# Fitting an antibody to a helix and its neighboring strands

A phenylalanine sits on a strand of the target, its greasy ring keeping company with a positively charged lysine and arginine. Beside them runs a helix that mixes hydrophobic, polar and charged side chains. This is our site, on an antibiotic biosynthesis monooxygenase family protein from Aureivirga, and the binder is an antibody Fv.

Target sequence: MKKTKDFTNCYAVIFVSERTDFDEEGYQKMAVEIENLVHKQNGFLGLDFGKDEKRITISYWETLEDIKNWKNNPRHQKAIADGKAKWYKNYSLRICKIEKSYDWELL

Starting design: VH: EVQLVESGGGLVQPGGSLRLSCAASGFDVDYYVMHWVRQAPGKGLEWVAYIRLTGGIIYYADSVKGRFTISADTSKNTAYLQMNSLRAEDTAVYYCARSMYTAETKLGAFDYWGQGTLVTVSS VL: DIQMTQSPSSLSASVGDRVTITCRASQSISDNLAWYQQKPGKAPKLLIYSAKKLKSGVPSRFSGSRSGTDFTLTISSLQPEDFATYYCQQYYNKPSLTFGQGTKVEIK

Folding the sequences together gives this model.
């Protein structure tokens, strides 16, 4: 598994969503399973989560093909279907190329 | 269905070593955070350590840092606590527990606990 | 480390009483607070997570609330099986996790 702090020329998948109130326990179980599974995917570099009025998940990937393979993963496909059926009111997904990257850290 | 079973407790002299095991069933240990929590006789609960295999994250309480090592074996679905340089104040019932972790919620509450295993450190 | 100050350390109550236990965090922990019940010789059992959410299978007479860094567990009508020791616990995303010292609920 490869990790890098410089994501230049890598990819970000930006997933923005609003949840329903349905099945919070089922959603949390799915989230645990999917997040564990994504850490095992080739080309996965990490993810960030933020929430304000909407939920924002950003995953980082080495290549577009790695993103495609993840989308086609059968367990991920099941989670997408369940999300559309019961957990999400709406969502958007944007695949972006990272043109420049750097990190900063206090001390 | 979810079950945690500790084993490996017993009587040990000061300076000795002991390895505790926490056999999990009904879930995969690599999907969850595994914790050790101890309770000295007549006292409250003290968190000892946790391991999150996804991401390779391990933390220890200051009271055990450098002496205890937490680990897990996914093929046996079991978490471990290696306890070295044991002291009288390490005498306690040791529980294993699990919690969820997601990027959204971070560490969760301890939703399932084992029955505990007694460690007695005495001359 | 985040200290959790729990009060009272013990209380006596009768079946049917309304019981309130409080827990104060030494700094903000958001809603990352759990309540556990422990009976003698048994492992702790999760009652409340995220300050206010009831674990599946836990009776509805248990409830949790938050005001800033002050957290409360309430038992609306105490039952015989509720005589136990109760612990709060912070799980705010820091390396060290801490429990309150416990509150023993006894028969009056």
């Amino acid at each position: 598994m490869k990790k890098t702090k410089d994501f230049t020329n890598c990819y970000a998948v930006i997933f923005v969503s609003e949840r329903t109130d349905f099945d919070e326990e089922g959603y949390q179980k799915m989230a645990v399973e999917i997040e564990n599974l994504v850490h095992k995917q080739n080309g996965f570099l990490g993810l960030d989560f933020g929430k304000d009025e909407k939920r924002i998940t950003i995953s980082y990937w080495e290549t577009l093909e790695d993103i495609k393979n993840w989308k086609n993963n059968p367990r991920h496909q099941k989670a997408i279907a369940d999300g559309k059926a019961k957990w999400y009111k709406n969502y958007s997904l944007r695949i972006c190329k990272i043109e420049k990257s750097y990190d900063w850290e206090l001390l | 269905e979810v079950q945690l079973v500790e084993s490996g407790g017993g009587l040990v002299q000061p300076g000795g070593s002991l390895r505790l095991s926490c056999a999990a069933s009904g879930f995969d240990v690599d999907y969850y955070v595994m914790h050790w929590v101890r309770q000295a006789p007549g006292k409250g609960l003290e968190w000892v350590a946790y391991i999150r295999l996804t991401g390779g994250i391990i933390y220890y309480a200051d009271s055990v840092k450098g002496r205890f090592t937490i680990s897990a074996d996914t093929s046996k679905n079991t978490a471990y606590l290696q306890m070295n340089s044991l002291r009288a104040e390490d005498t306690a019932v040791y529980y294993c527990a699990r919690s969820m972790y997601t990027a959204e919620t971070k560490l969760g509450a301890f939703d399932y606990w084992g029955q505990g295993t007694l460690v007695t450190v005495s001359s | 480390d985040i200290q959790m100050t729990q009060s009272p350390s013990s209380l006596s109550a009768s079946v049917g009483d309304r019981v309130t236990i409080t827990c104060r965090a030494s700094q903000s922990i958001s809603d990352n607070l759990a309540w556990y019940q422990q009976k003698p010789g048994k492992a702790p059992k999760l009652l409340i997570y995220s300050a206010k959410k009831l674990k599946s299978g836990v009776p509805s007479r248990f409830s949790g609330s938050r005001s800033g860094t002050d957290f409360t567990l309430t038992i609306s009508s105490l039952q015989p099986e509720d005589f136990a020791t109760y612990y709060c616990q912070q799980y705010y995303n820091k390396p060290s996790l801490t429990f309150g010292q416990g509150t023993k609920v006894e028969i009056k």

All structures and binding effects here are computed, not measured. Numbering runs sequentially along each chain, and mutations are in the heavy chain unless marked light-chain. Each step modifies the parent, the best design so far.

At the start, heavy-chain Tyr32, Met100 and Thr102 surround target Val32, while heavy-chain Tyr31 lies against target Glu33 and Asn36. Heavy-chain Asp30 and Glu104 form salt bridges with target Lys40 and Arg55, respectively.

## Step 1: Asp30Glu, Thr54Val, Glu104Pro

With these mutations in place, predicted binding falls sharply. In the parent, heavy-chain Glu104 in CDR-H3 rests on target Phe49 while pairing with Arg55. Proline removes that charge and constrains the loop, a plausible cause, though the variant yields no reliable pose to inspect.

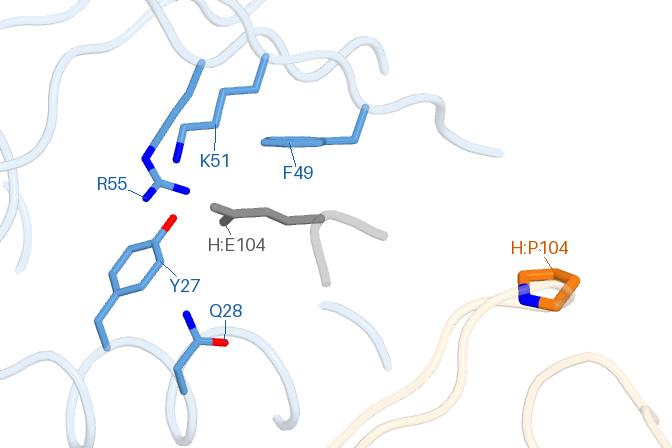
Heavy-chain Glu104Pro overlaid on the parent's pose, with the old side chain gray, the new one orange, and target residues including Phe49 and Arg55 blue. Here and below, any dashes link polar atoms that lie close in one sampled model; only those that persist from model to model count as bonds in the text.

## Step 2: Thr54Val, Gly55Pro

Thr54Val and Gly55Pro together strengthen predicted binding. In CDR-H2, valine gives up threonine's hydrogen bond to target Asn36 but stays against target His39. Proline joins it there, where glycine made no lasting contact. Covering the histidine ring with a stiffer loop may outweigh the lost bond.

This becomes the parent. In its model, heavy-chain Glu104 also pairs with target Lys51.

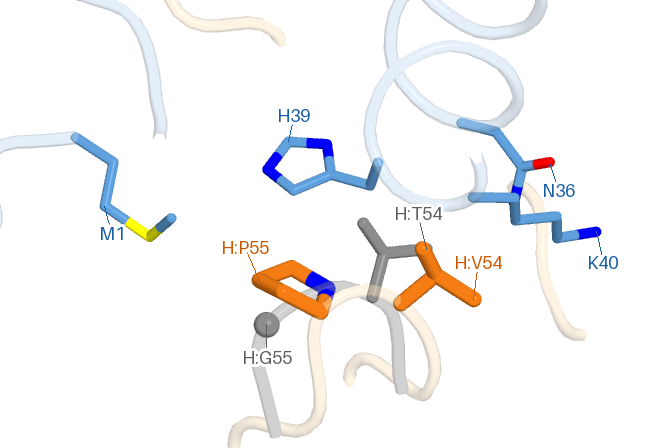
Heavy-chain Thr54Val and Gly55Pro beside target Asn36, His39 and Lys40.

## Step 3: Asp30Glu, Glu104Ala, light-chain Lys53Thr

The computed effect of this trio is much weaker engagement than the parent's. No dependable pose emerges. Light-chain Lys53 has no stable contact to lose and heavy-chain position 30 stays acidic, so suspicion falls on alanine, which cannot bridge to target Lys51 and Arg55.

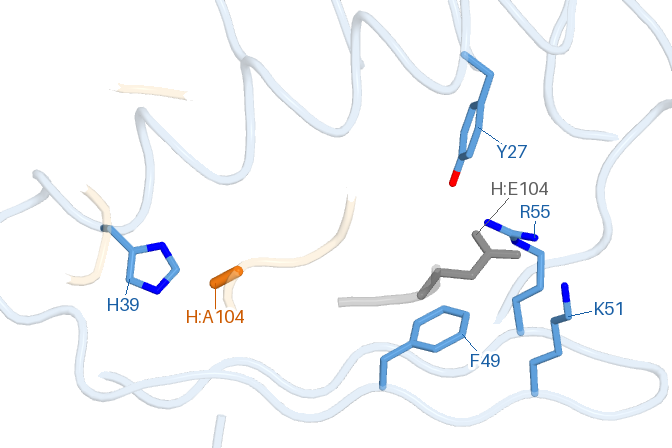
Heavy-chain Glu104Ala overlaid on the parent's pose near target Phe49, Lys51 and Arg55.

## Step 4: Arg52Thr, Val54Asn, Thr102Phe

If the binder takes on these changes, its engagement is expected to be severely impaired. The parent's heavy-chain Thr102 fits against target Ala31 and Val32, where phenylalanine may be too bulky. Asparagine also replaces a nonpolar contact with target His39. Without a trustworthy pose, both explanations remain guesses.

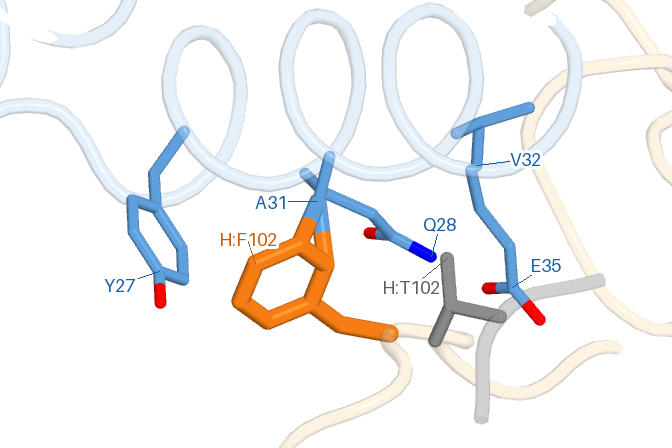
Heavy-chain Thr102Phe beside target Ala31, Val32 and Glu35.

## Step 5: Asp30Glu, Tyr31Asp, Ala109Asn

When you put these into the binder, predicted affinity drops steeply. The salt bridge to target Lys40 survives, and heavy-chain position 109 stays off the interface. Heavy-chain Asp31 makes a backbone hydrogen bond to target Asn36, but the tyrosine's packing is gone, and an acid near target Glu33 may be repelled. Heavy-chain Tyr32 also leaves target Val32. New light-chain contacts with target Glu24 and Glu25 apparently cannot compensate.

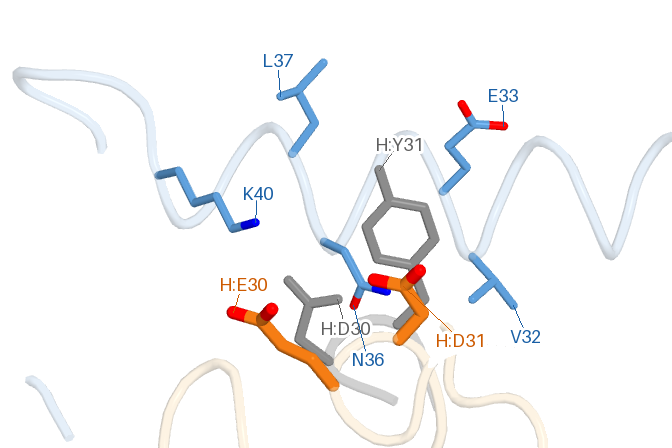
Heavy-chain Tyr31Asp and Asp30Glu beside target Glu33, Asn36 and Lys40.

## Step 6: Val54Thr, Ala103Glu, Glu104Arg

With this set in place, modelled binding falls a long way. The complex cannot be placed with confidence, but charge suggests a reason: the new arginine would face target Lys51 and Arg55, and the new glutamate would sit by target Glu35. Both put like charges together.

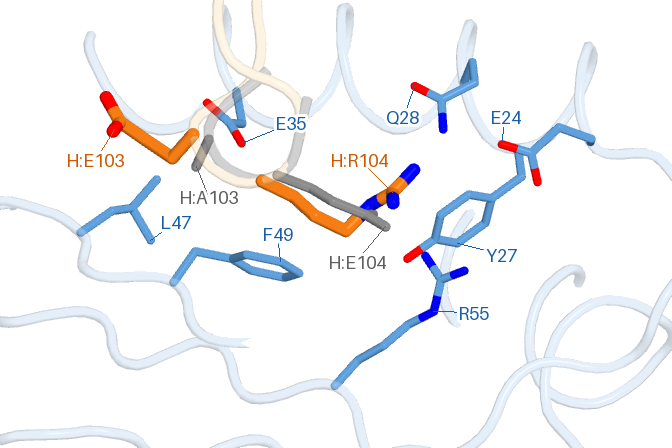
Heavy-chain Glu104Arg and Ala103Glu near target Glu35, Phe49 and Arg55.

## Step 7: Tyr31Asp, Glu104Ala

Tyr31Asp and Glu104Ala greatly weaken predicted binding. They remove the ring lying on the target helix and the acid reaching its strands. Losing both footholds may be why no clear pose remains.

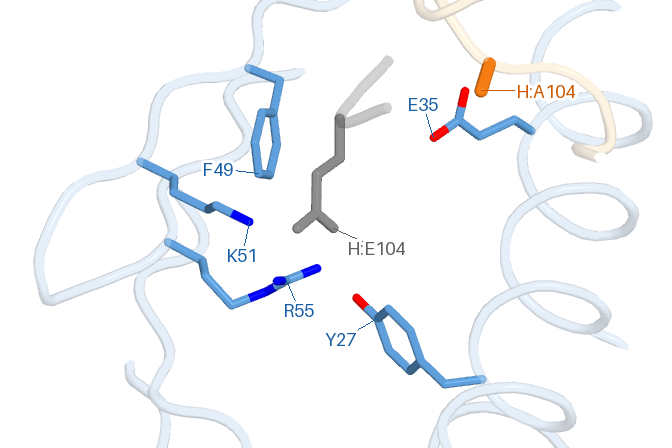
Heavy-chain Glu104Ala superimposed on the parent's pose, with target Glu35, Phe49, Lys51 and Arg55.

## Step 8: Asp30Glu, Glu104Ala

For this pair, predicted engagement is far below the parent's. The pose is uncertain, but step 5 shows that heavy-chain Glu30 can still reach target Lys40. That leaves the missing bridges to target Lys51 and Arg55 as the likelier cause.

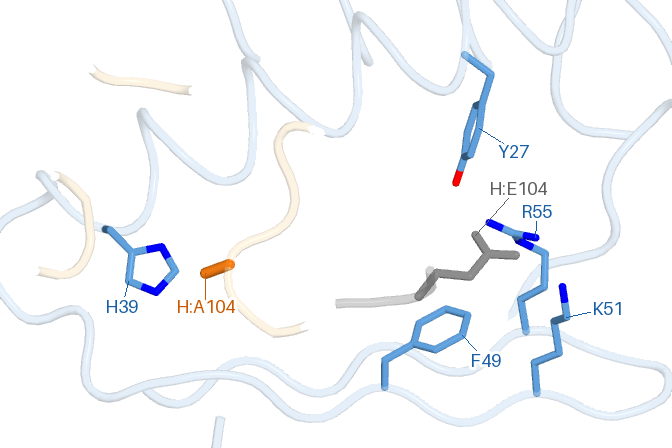
Heavy-chain Glu104Ala laid over the parent's pose, with target His39, Phe49, Lys51 and Arg55.

## Step 9: Pro55Tyr, Glu104Asp

If the binder adopts both mutations, its engagement is predicted to suffer badly. Aspartate keeps the charge but is one carbon shorter, perhaps too short to lie across target Phe49 and reach the basic pair. Tyrosine, meanwhile, may crowd target His39. There is no settled pose to help separate these effects.

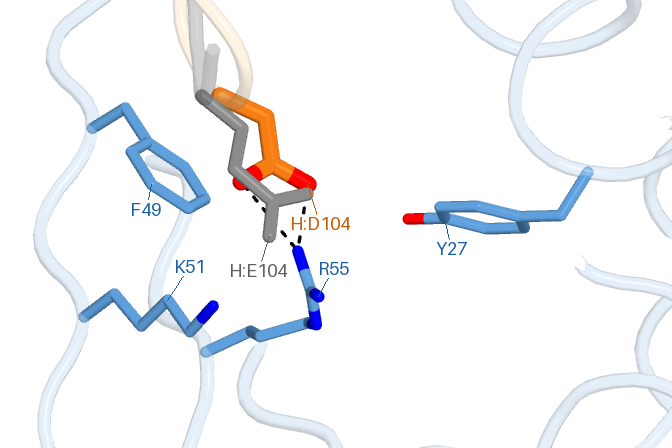
Heavy-chain Glu104Asp beside target Phe49, Lys51 and Arg55.

## Step 10: Pro55Gly, Tyr101Arg, Glu104Gly

When you introduce these three, computed affinity plunges. The glycines strip away side chains that meet target His39, Phe49, Lys51 and Arg55, and probably loosen both loops. Arginine adds charge where tyrosine only grazes target Val32. No convincing pose results.

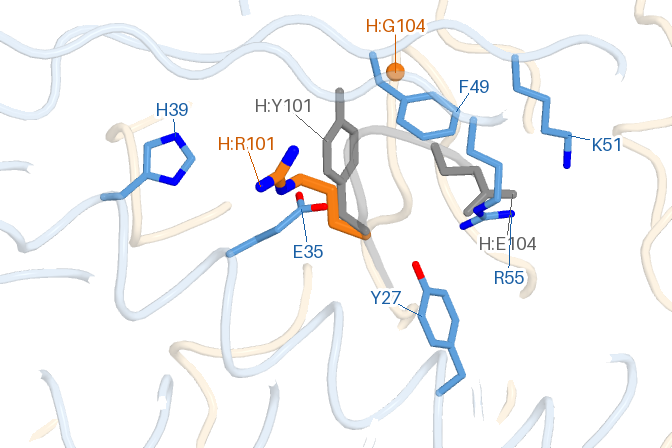
Heavy-chain Glu104Gly and Tyr101Arg overlaid on the parent's pose near target Glu35, Phe49 and Arg55.

## Step 11: Asp30Ser, Tyr32Gly, Ala103Val

With these substitutions in place, predicted binding falls. Serine loses the salt bridge to target Lys40 and the backbone hydrogen bond to Asn36, while glycine abandons target Val32. Valine keeps alanine's backbone hydrogen bond to target Glu35 and adds packing against Glu35, Leu47 and Phe49. The losses in CDR-H1 seem to outweigh any benefit from that.

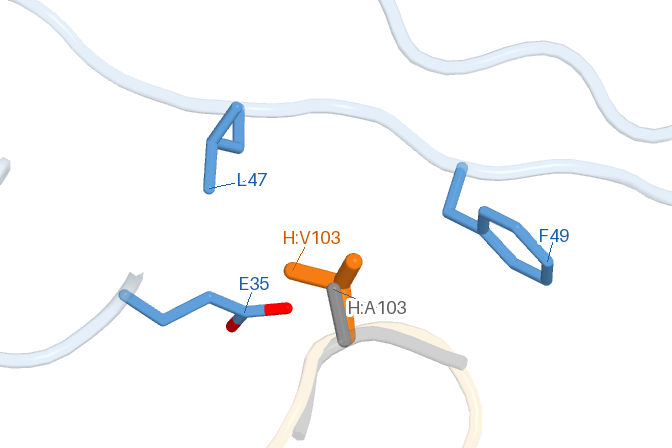
Heavy-chain Ala103Val beside target Glu35, Leu47 and Phe49.

## Step 12: Tyr31Trp, Arg52Ile, Tyr101Glu

This combination weakens modelled binding severely. Tryptophan may not fit tyrosine's place along target Glu33 and Asn36. Heavy-chain Arg52 and Tyr101 only brush the target in the parent, and the variant lacks a reliable pose, so contacts explain little here.

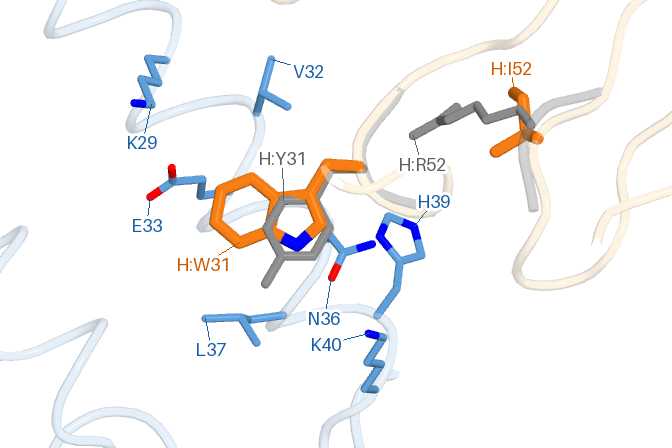
Heavy-chain Tyr31Trp and Arg52Ile overlaid on the parent's pose near target Glu33, Asn36 and His39.

## Step 13: Val29Ile, Pro55Gly, Met100Pro

The predicted effect of these mutations is reduced engagement. Methionine's flexible side chain lies on target Gln28 and Val32, whereas proline hardly reaches Val32. Glycine gives up the contact with target His39, and heavy-chain Asp30 loses its backbone hydrogen bond to target Asn36. Heavy-chain position 29 has no lasting contact either way, so thinner coverage of the helix is the likely cost.

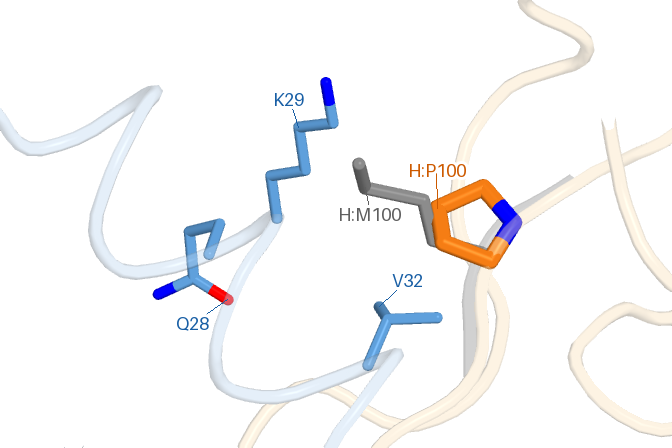
Heavy-chain Met100Pro beside target Gln28, Lys29 and Val32.

## Step 14: Asp30Glu, Ile57Thr, Ala103Ile

If the binder takes on this trio, its engagement is expected to be enhanced. Isoleucine retains the backbone hydrogen bond to target Glu35 and settles against Glu35, Leu47 and Phe49, covering hydrophobic surface that alanine leaves open. Heavy-chain Glu30 preserves aspartate's interactions, and Thr57 stays clear of the target.

Elsewhere, heavy-chain Val54 and Glu104 gain packing on target Asn36 and Arg55, respectively, while heavy-chain Met100 lets go of target Gln28. The isoleucine is a plausible source of the gain, though it is not tested alone. All three mutations pass into the new parent.

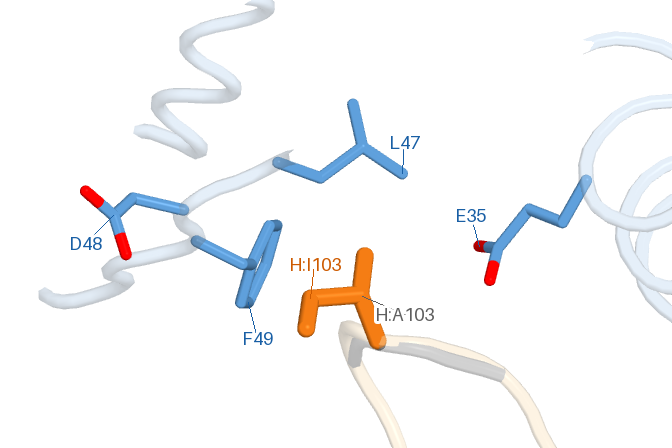
Heavy-chain Ala103Ile beside target Glu35, Leu47 and Phe49.

## Step 15: Tyr31Leu, Tyr101Asp, Glu104Asp

When you make these changes, predicted affinity falls dramatically. With no firm pose, several causes remain possible. The shorter acid at heavy-chain position 104 may miss target Lys51 and Arg55, leucine offers the helix no flat ring, and heavy-chain Asp101 brings negative charge near target Glu35.

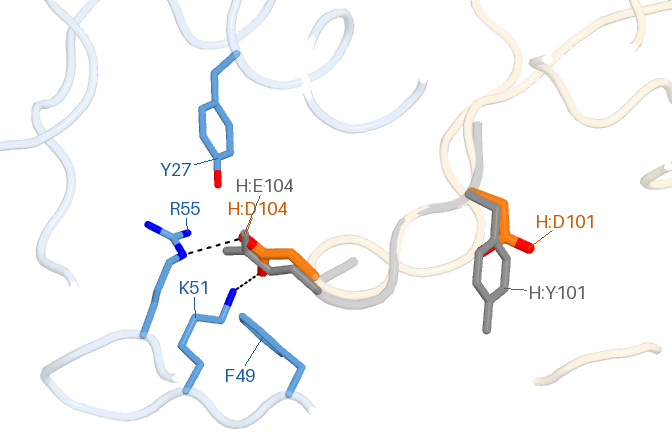
Heavy-chain Glu104Asp and Tyr101Asp with target Phe49, Lys51 and Arg55.

## Step 16: Pro55Gly, Met100Pro, Ile103Val

With these three in place, computed binding drops sharply. As in step 13, glycine loses target His39, proline only skims target Val32, and heavy-chain position 30 loses its backbone hydrogen bond. Valine, one carbon smaller than isoleucine, still meets target Glu35 and Phe49 but here misses Leu47. New helix contacts from heavy-chain Tyr31 and Thr102 appear insufficient to offset this.

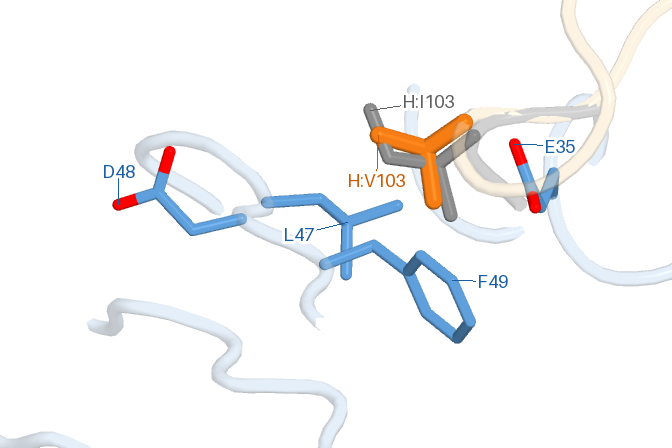
Heavy-chain Ile103Val beside target Glu35, Leu47 and Phe49.

## Step 17: Tyr31Asn, Tyr101Lys

Tyr31Asn and Tyr101Lys weaken predicted binding by a wide margin. No credible pose is found. Asparagine probably cannot replace the ring against target Glu33 and Asn36. Heavy-chain Tyr101 makes only glancing contact with target Val32 and Glu35, so it may matter more for loop shape.

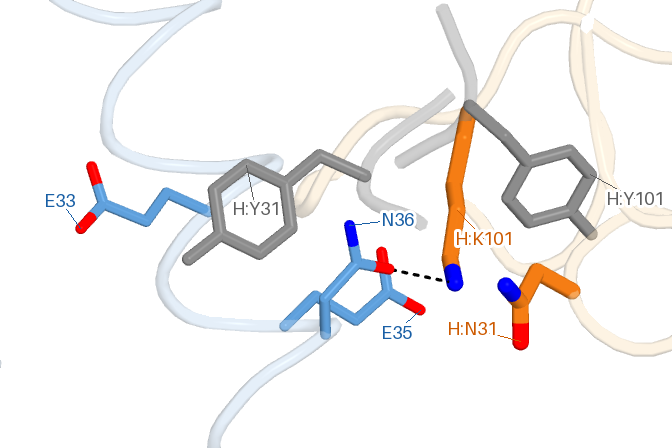
Heavy-chain Tyr101Lys and Tyr31Asn near target Glu33, Glu35 and Asn36.

## The resulting design

The best design comes from step 14: VH: EVQLVESGGGLVQPGGSLRLSCAASGFDVEYYVMHWVRQAPGKGLEWVAYIRLVPGTIYYADSVKGRFTISADTSKNTAYLQMNSLRAEDTAVYYCARSMYTIETKLGAFDYWGQGTLVTVSS VL: DIQMTQSPSSLSASVGDRVTITCRASQSISDNLAWYQQKPGKAPKLLIYSAKKLKSGVPSRFSGSRSGTDFTLTISSLQPEDFATYYCQQYYNKPSLTFGQGTKVEIK

It carries heavy-chain Asp30Glu, Thr54Val, Gly55Pro, Ile57Thr and Ala103Ile. Its predicted binding is far better than the starting design's, with moderate confidence in the modelled interface.

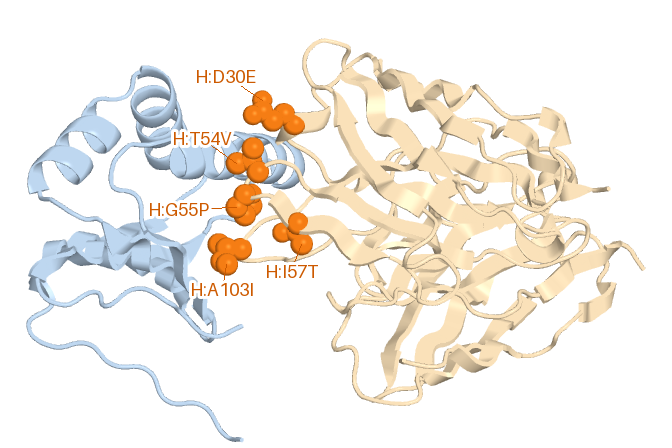
The final complex, with the target pale blue, the binder pale orange, and side chains that differ from the start as orange spheres.

## What this target wants

Because mutations always arrive in groups, preferences at single positions are inferences. The predictions favor an acid at each end of the site. Heavy-chain position 30 reaches target Lys40 with either aspartate or glutamate. Heavy-chain position 104 seems to need glutamate to span target Phe49, Lys51 and Arg55: every variant replacing it fares far worse, even with aspartate.

Between those ends, the predictions favor nonpolar packing. Heavy-chain Ile103 covers target Leu47 and Phe49 while its backbone bonds to target Glu35. Compact heavy-chain Val54 and Pro55 meet target His39, heavy-chain Tyr31 lies along target Glu33 and Asn36, and heavy-chain Tyr32, Met100 and Thr102 enclose target Val32.

The heavy-chain changes they disfavor are replacing Glu104 or Tyr31, putting a charge at 101, proline at 100 or a bulky ring at 102, and trimming contact residues down to glycine.